Target, a DUF1311 domain-containing protein from Pseudomonas: MMALSGFTNERIPIVYRKASLILCLSCLPFLSQAADYDIKKYCAKVSESVGGSAQIELGCRDLEADAKAEIPAKNASPKILKYCDQVAKSVGGSYQILGGCIDQELEAQAQLDK

Starting design, an 81-residue minibinder: DDENEIEYRLKKLAKRFAEEIKKKIEKIKKKIEKSTDSEKEKKKKLKFLEKLVEKFKEAVSKDPPEALTVAIVFLAIIKKL

The site is mostly helical. Binder helix 1 lies along the target's Tyr83, Val87, Ile97, Gln104, Glu105 and Glu107, while helix 3 covers the target's Val46, Val50, Ile56, Gly59 and Asp62. All structures and binding effects here are computer predictions, not measurements. Each round substitutes binder residues in the running best and is compared with it.

Round 1. What does Arg16Tyr + Leu52Met + Lys80Phe do to the starting design?

Result: The modelled interface deteriorates. Tyr16 trades a salt bridge with target Glu107 for a hydrogen bond to target Asp103, and Phe80 cannot pair with target Asp62. Binder Lys79 also loses its bridge to target Asp66, while position 52 has no lasting contact either way. Lost charge pairing may be responsible, but the substitutions cannot be separated.

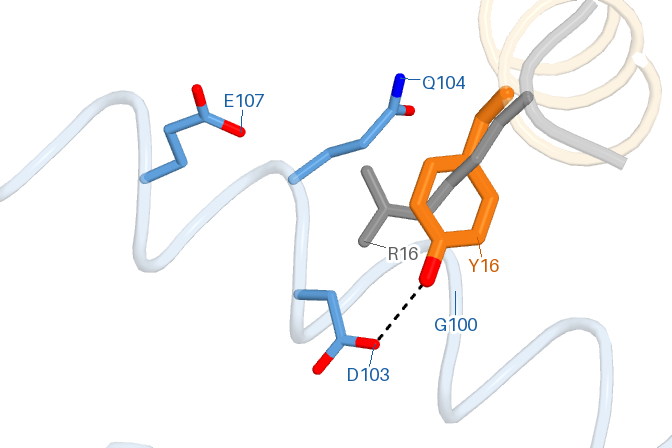
Arg16Tyr near target Asp103, Gln104 and Glu107, with the old side chain gray, the new one orange and target residues blue. These views use one predicted model apiece and draw its polar contacts as dashes; the description keeps to bonds found in a majority of the models.

Round 2. How does Leu13Asp + Arg16Lys + Leu68Ala fare?

Result: It is expected to reduce affinity sharply, and no reliable binding arrangement emerges. Leu13 normally rests against target Gly100, Cys101 and Gln104, and Leu68 against target Ile97. Charging one leucine and shortening the other plausibly undermines this packing, even though Lys16 stays positive.

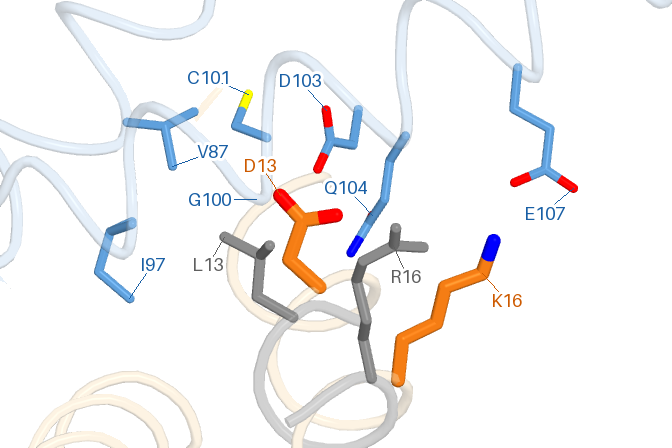
Leu13Asp and Arg16Lys beside target Gly100, Cys101, Gln104 and Glu107.

Round 3. What follows from Arg9Gln + Ile72Leu + Lys79Pro?

Result: The combination is computed to be unfavorable. Gln9 still hydrogen-bonds to target Tyr83 but gives up the salt bridge with target Glu105. Leu72 shifts from target Val46 toward Tyr42 and Ile97. Pro79 loses the lysine's contacts, including its bridge to target Asp66, and may distort helix 3.

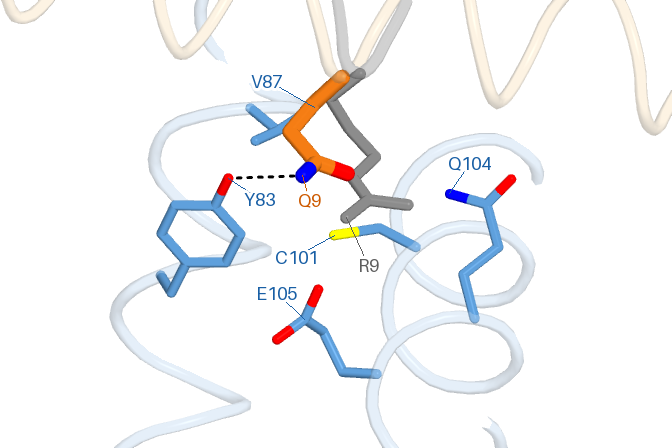
Arg9Gln among target Tyr83, Val87 and Glu105.

Round 4. What is the effect of Ile72Asp?

Result: The modelled interface deteriorates badly, leaving the binder's placement uncertain. Isoleucine sits against target Val46 and Gln96. A short, charged side chain probably pays heavily for shedding water in this partly nonpolar spot.

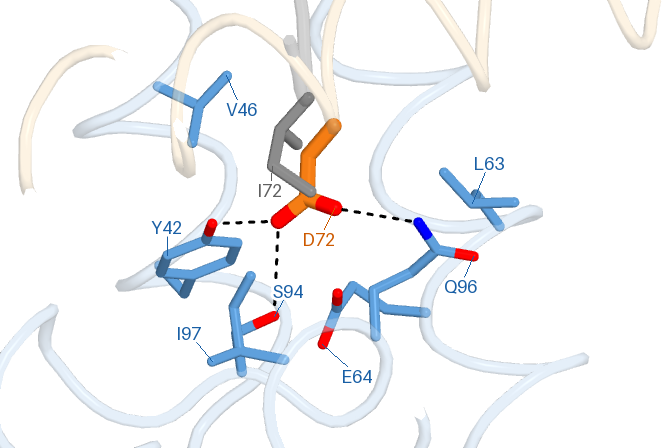
Ile72Asp near target Tyr42, Val46 and Gln96.

Round 5. How does the design respond to Asp2Met + Glu5Pro + Leu13Asp?

Result: This set is expected to hurt greatly, with no dependable docking. Asp2 only grazes target Gln86, but Glu5 hydrogen-bonds to target Tyr83, and proline could disturb helix 1. Asp13 again replaces a well-packed leucine, making it a suspect, though it is never tested alone.

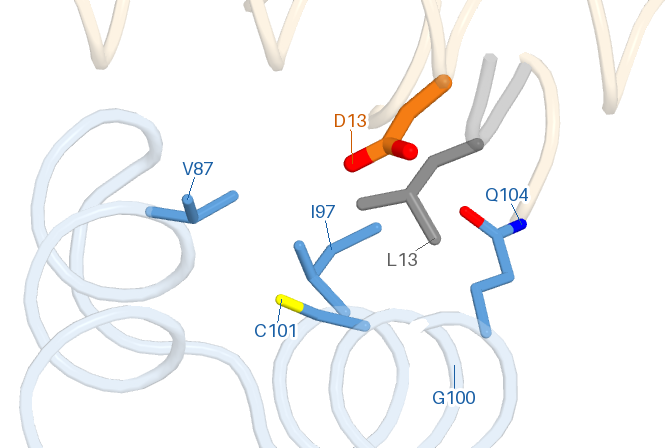
Leu13Asp facing target Gly100, Cys101 and Gln104.

Round 6. Does Ile77Lys help or hurt?

Result: It is expected to hurt. Both side chains lie against target Ile56, so the contacts do not explain the decline. A charge may simply be unwelcome beside that hydrophobic residue.

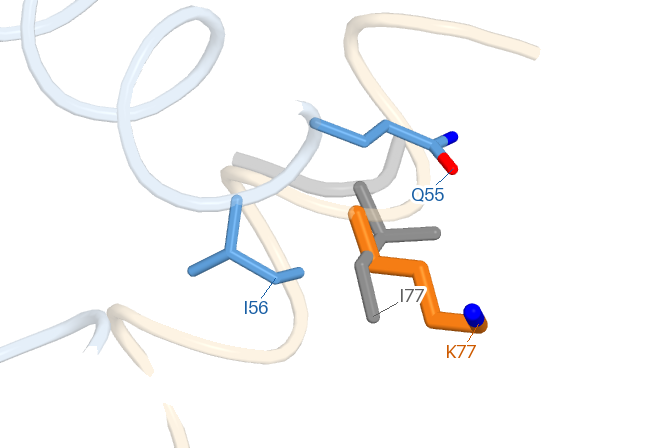
Ile77Lys next to target Gln55 and Ile56.

Round 7. What happens with Val73Ala?

Result: The modelled interface improves greatly, and this becomes the running best. Ala73 keeps target Val50 but lets go of target Ile56. Binder helix 2 now joins in, with Phe48 reaching both residues and Leu52 reaching Val50, although binder Arg9 loses its hydrogen bond to target Tyr83. The smaller side chain probably lets the proteins settle closer, and alanine also suits a helix better than valine.

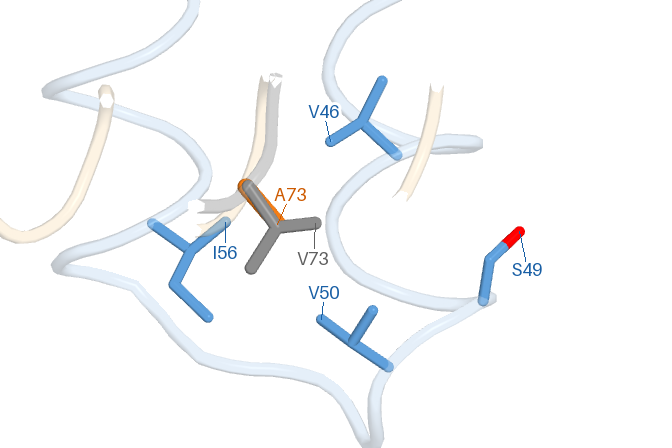
Val73Ala beside target Val50 and Ile56.

Round 8. With Ala73 in place, what comes of Glu5Arg + Ile72Gln + Ile77Asn?

Result: The trio is expected to enhance affinity, and all three carry forward into the running best. Arg5 adds a backbone hydrogen bond with target Tyr83. Gln72 leaves target Val46 but hydrogen-bonds to target Tyr42 and Ser94, while Asn77 bonds to target Gln55 and stays against Ile56. Some packing on target Val50 and Val91 is lost. Neutral amides seem to find polar partners without burying a charge, but no single substitution can take the credit.

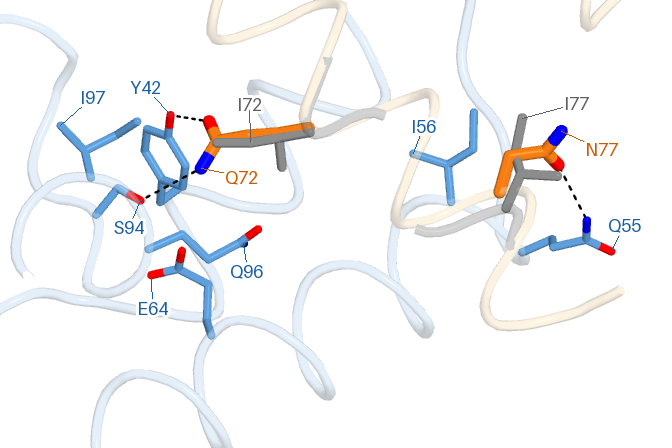
Ile72Gln and Ile77Asn with target Tyr42, Gln55, Ile56 and Ser94.

Round 9. Where does Asp2Asn + Arg9Gln + Arg16Tyr lead?

Result: It is computed to be strongly unfavorable. Gln9 retains a hydrogen bond to target Gln104, but the arginines' salt bridges to target Glu105 and Glu107 both disappear. Asn2 only brushes target Gln86, and binder Gln72 loses its bond to target Ser94. Helix 1 may be less firmly anchored.

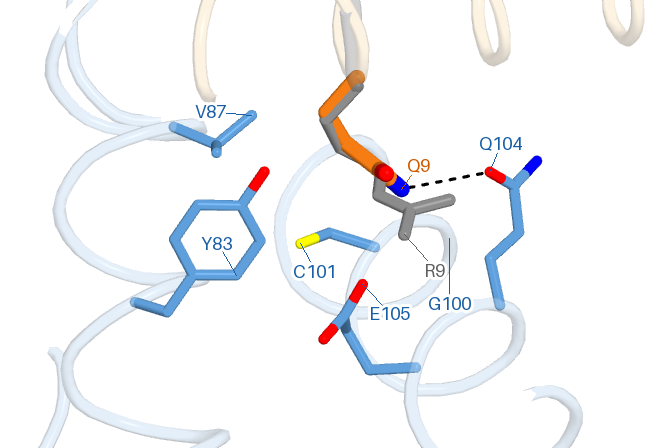
Arg9Gln near target Tyr83, Gln104 and Glu105.

Round 10. What about Arg16Tyr alone?

Result: A large reduction in affinity is expected. Tyrosine gives up the bridge to target Glu107 and hardly reaches target Gln104. Binder Arg9 also loses packing on target Glu105, and binder Phe17 on target Ile97, suggesting that the ring disturbs its neighbours. This substitution could by itself account for round 9.

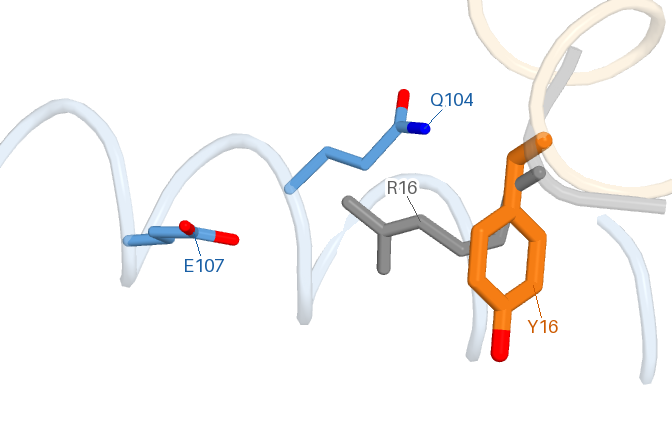
Arg16Tyr beside target Gln104 and Glu107.

Round 11. And Asp2Asn alone?

Result: The modelled interface is essentially unchanged, so the running best stays. Asp2 has no persistent contact and Asn2 just skims target Gln86. This end of the helix seems too peripheral for its charge to matter.

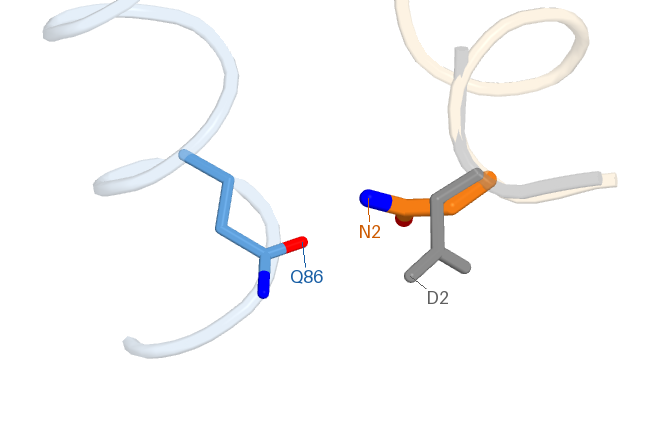
Asp2Asn near target Gln86.

Round 12. How does Lys80Phe do on its own?

Result: The modelled interface deteriorates markedly. Phenylalanine preserves packing on target Gln55, Leu58 and Gly59 but loses the salt bridge with target Asp62, and binder Phe48 leaves target Ile56. Lysine probably suits this spot because it offers both a nonpolar stem and a charged tip.

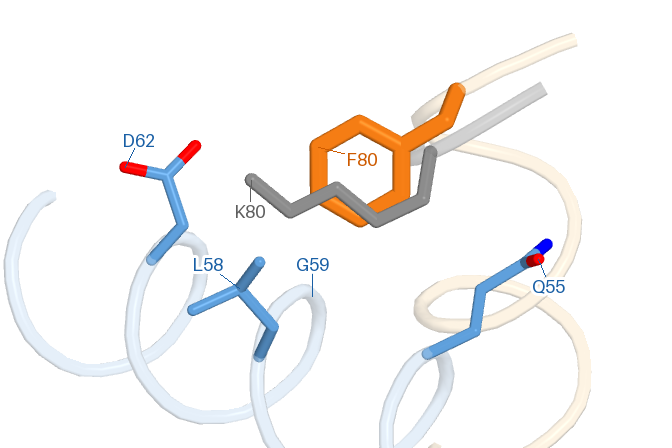
Lys80Phe among target Gln55, Leu58, Gly59 and Asp62.

Round 13. What does Leu75Met bring?

Result: It is expected to hurt substantially. Either residue makes only glancing contact with target Leu63, so the contacts leave this large effect unexplained.

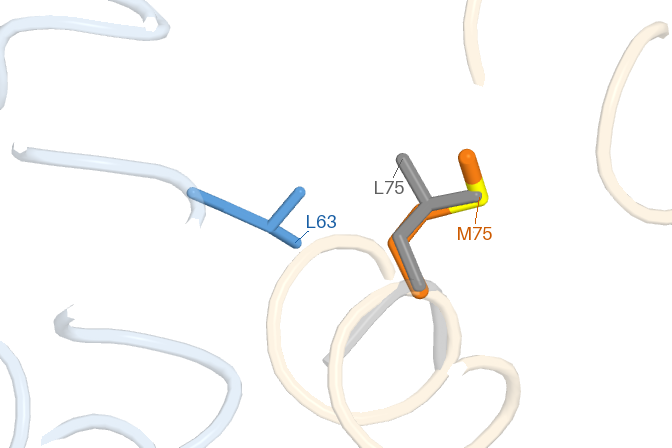
Leu75Met near target Leu63.

Round 14. How does Arg16Tyr + Thr69Tyr + Ala76Lys turn out?

Result: It is computed to be highly unfavorable, and the complex cannot be placed with confidence. Tyr69 adds bulk where threonine meets target Val46, and Lys76 puts a long, charged chain where alanine nestles against target Ile56, Gly59 and Cys60. Crowding is plausible, but Arg16Tyr is already costly alone.

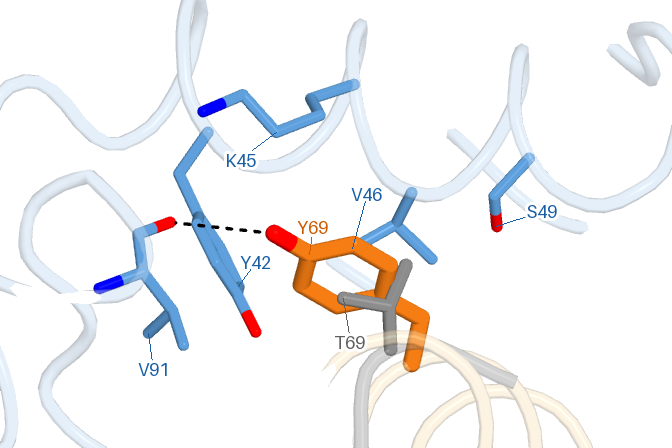
Thr69Tyr near target Tyr42, Val46 and Ser49.

Round 15. What is the outcome of Thr69Leu?

Result: Expected affinity stays about level, and threonine is kept. Leucine extends the contact from target Val46 to Tyr42, Lys45 and Ser49, and binder Val70 and Gln72 gain packing too. There appears to be room here, but touching more of the target need not improve a design.

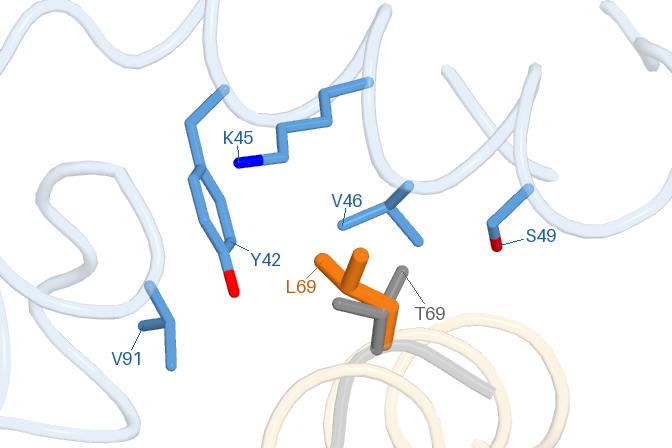
Thr69Leu against target Tyr42, Lys45, Val46 and Ser49.

Round 16. What results from Ile6Val + Arg16Asn + Asn77Tyr?

Result: The set is computed to be roughly neutral and is not carried forward. Val6 keeps target Val87 but loses Gln86. Tyr77 retains the backbone hydrogen bond with target Gln55 and packs against it and Ile56. Asn16 drops the bridge to target Glu107, so either the other substitutions compensate or Tyr16's cost involves more than lost charge.

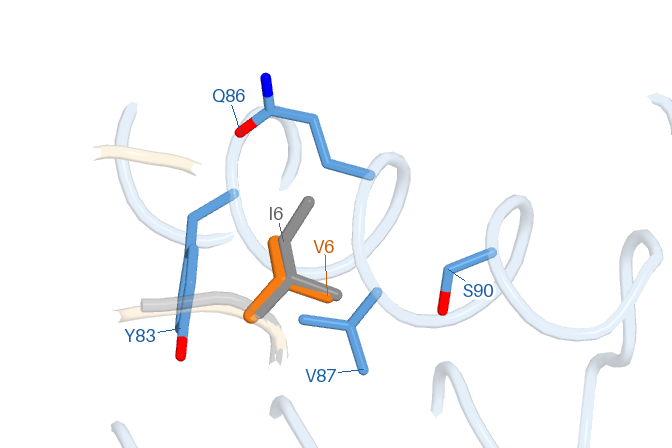
Ile6Val beside target Gln86 and Val87.

Round 17. What does Ile6Asp do?

Result: The modelled interface deteriorates severely, with no trustworthy bound arrangement. Isoleucine covers target Gln86 and Val87. Since valine is tolerated in round 16, the likely problem is a negative charge against the hydrophobic Val87.

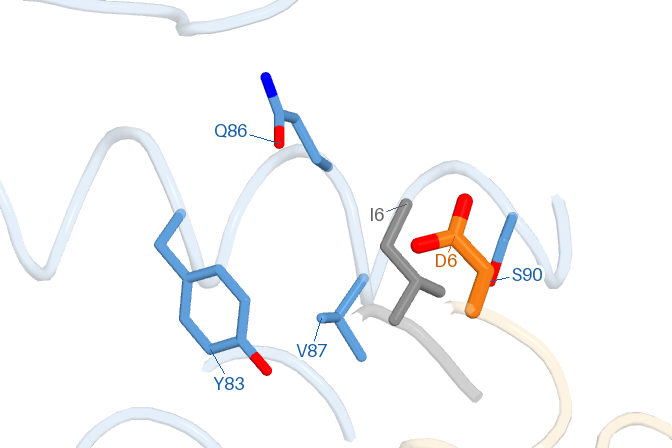
Ile6Asp facing target Gln86 and Val87.

The best design overall comes from round 8 and carries Glu5Arg + Ile72Gln + Val73Ala + Ile77Asn. Its interface is confidently predicted and greatly improved over the start.

Final design: DDENRIEYRLKKLAKRFAEEIKKKIEKIKKKIEKSTDSEKEKKKKLKFLEKLVEKFKEAVSKDPPEALTVAQAFLANIKKL

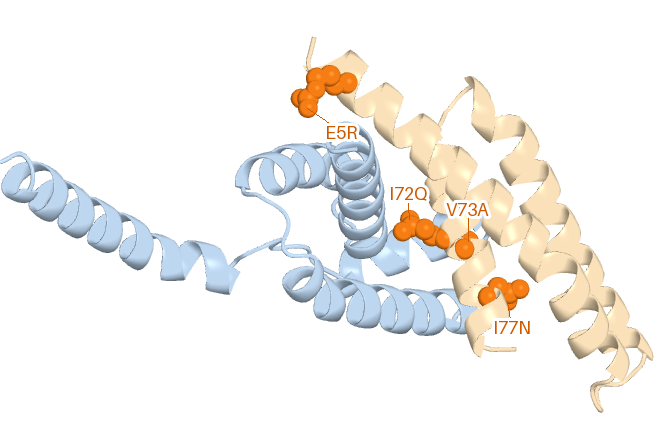
The whole final complex, with the target pale blue, the binder pale orange and side chains that differ from the start as orange spheres.

For this target, the predictions favor nonpolar packing flanked by hydrogen bonds and positive charges. On binder helix 1, they favor a hydrophobic residue at 6 against target Val87, and arginine at 9 and 16 opposite target Glu105 and Glu107, although Asn16 is tolerated in combination. Leu13 is worth keeping, on evidence from combined substitutions only.

On binder helix 3, the clearest preference is for a small residue at 73, apparently letting helix 2 reach target Val50 and Ile56. Gln72 and Asn77, favored as a set with Arg5, supply hydrogen bonds to target Tyr42, Ser94 and Gln55. Lys80 pairs with target Asp62, and Ala76 probably needs to stay small. Binder positions 2 and 69 have some latitude.

The predictions disfavor aspartate at binder positions 6 and 72, lysine at 77, tyrosine at 16, phenylalanine at 80 and, for unclear reasons, methionine at 75. Aspartate at 13 and proline within the helices are also suspect, though neither is tested alone.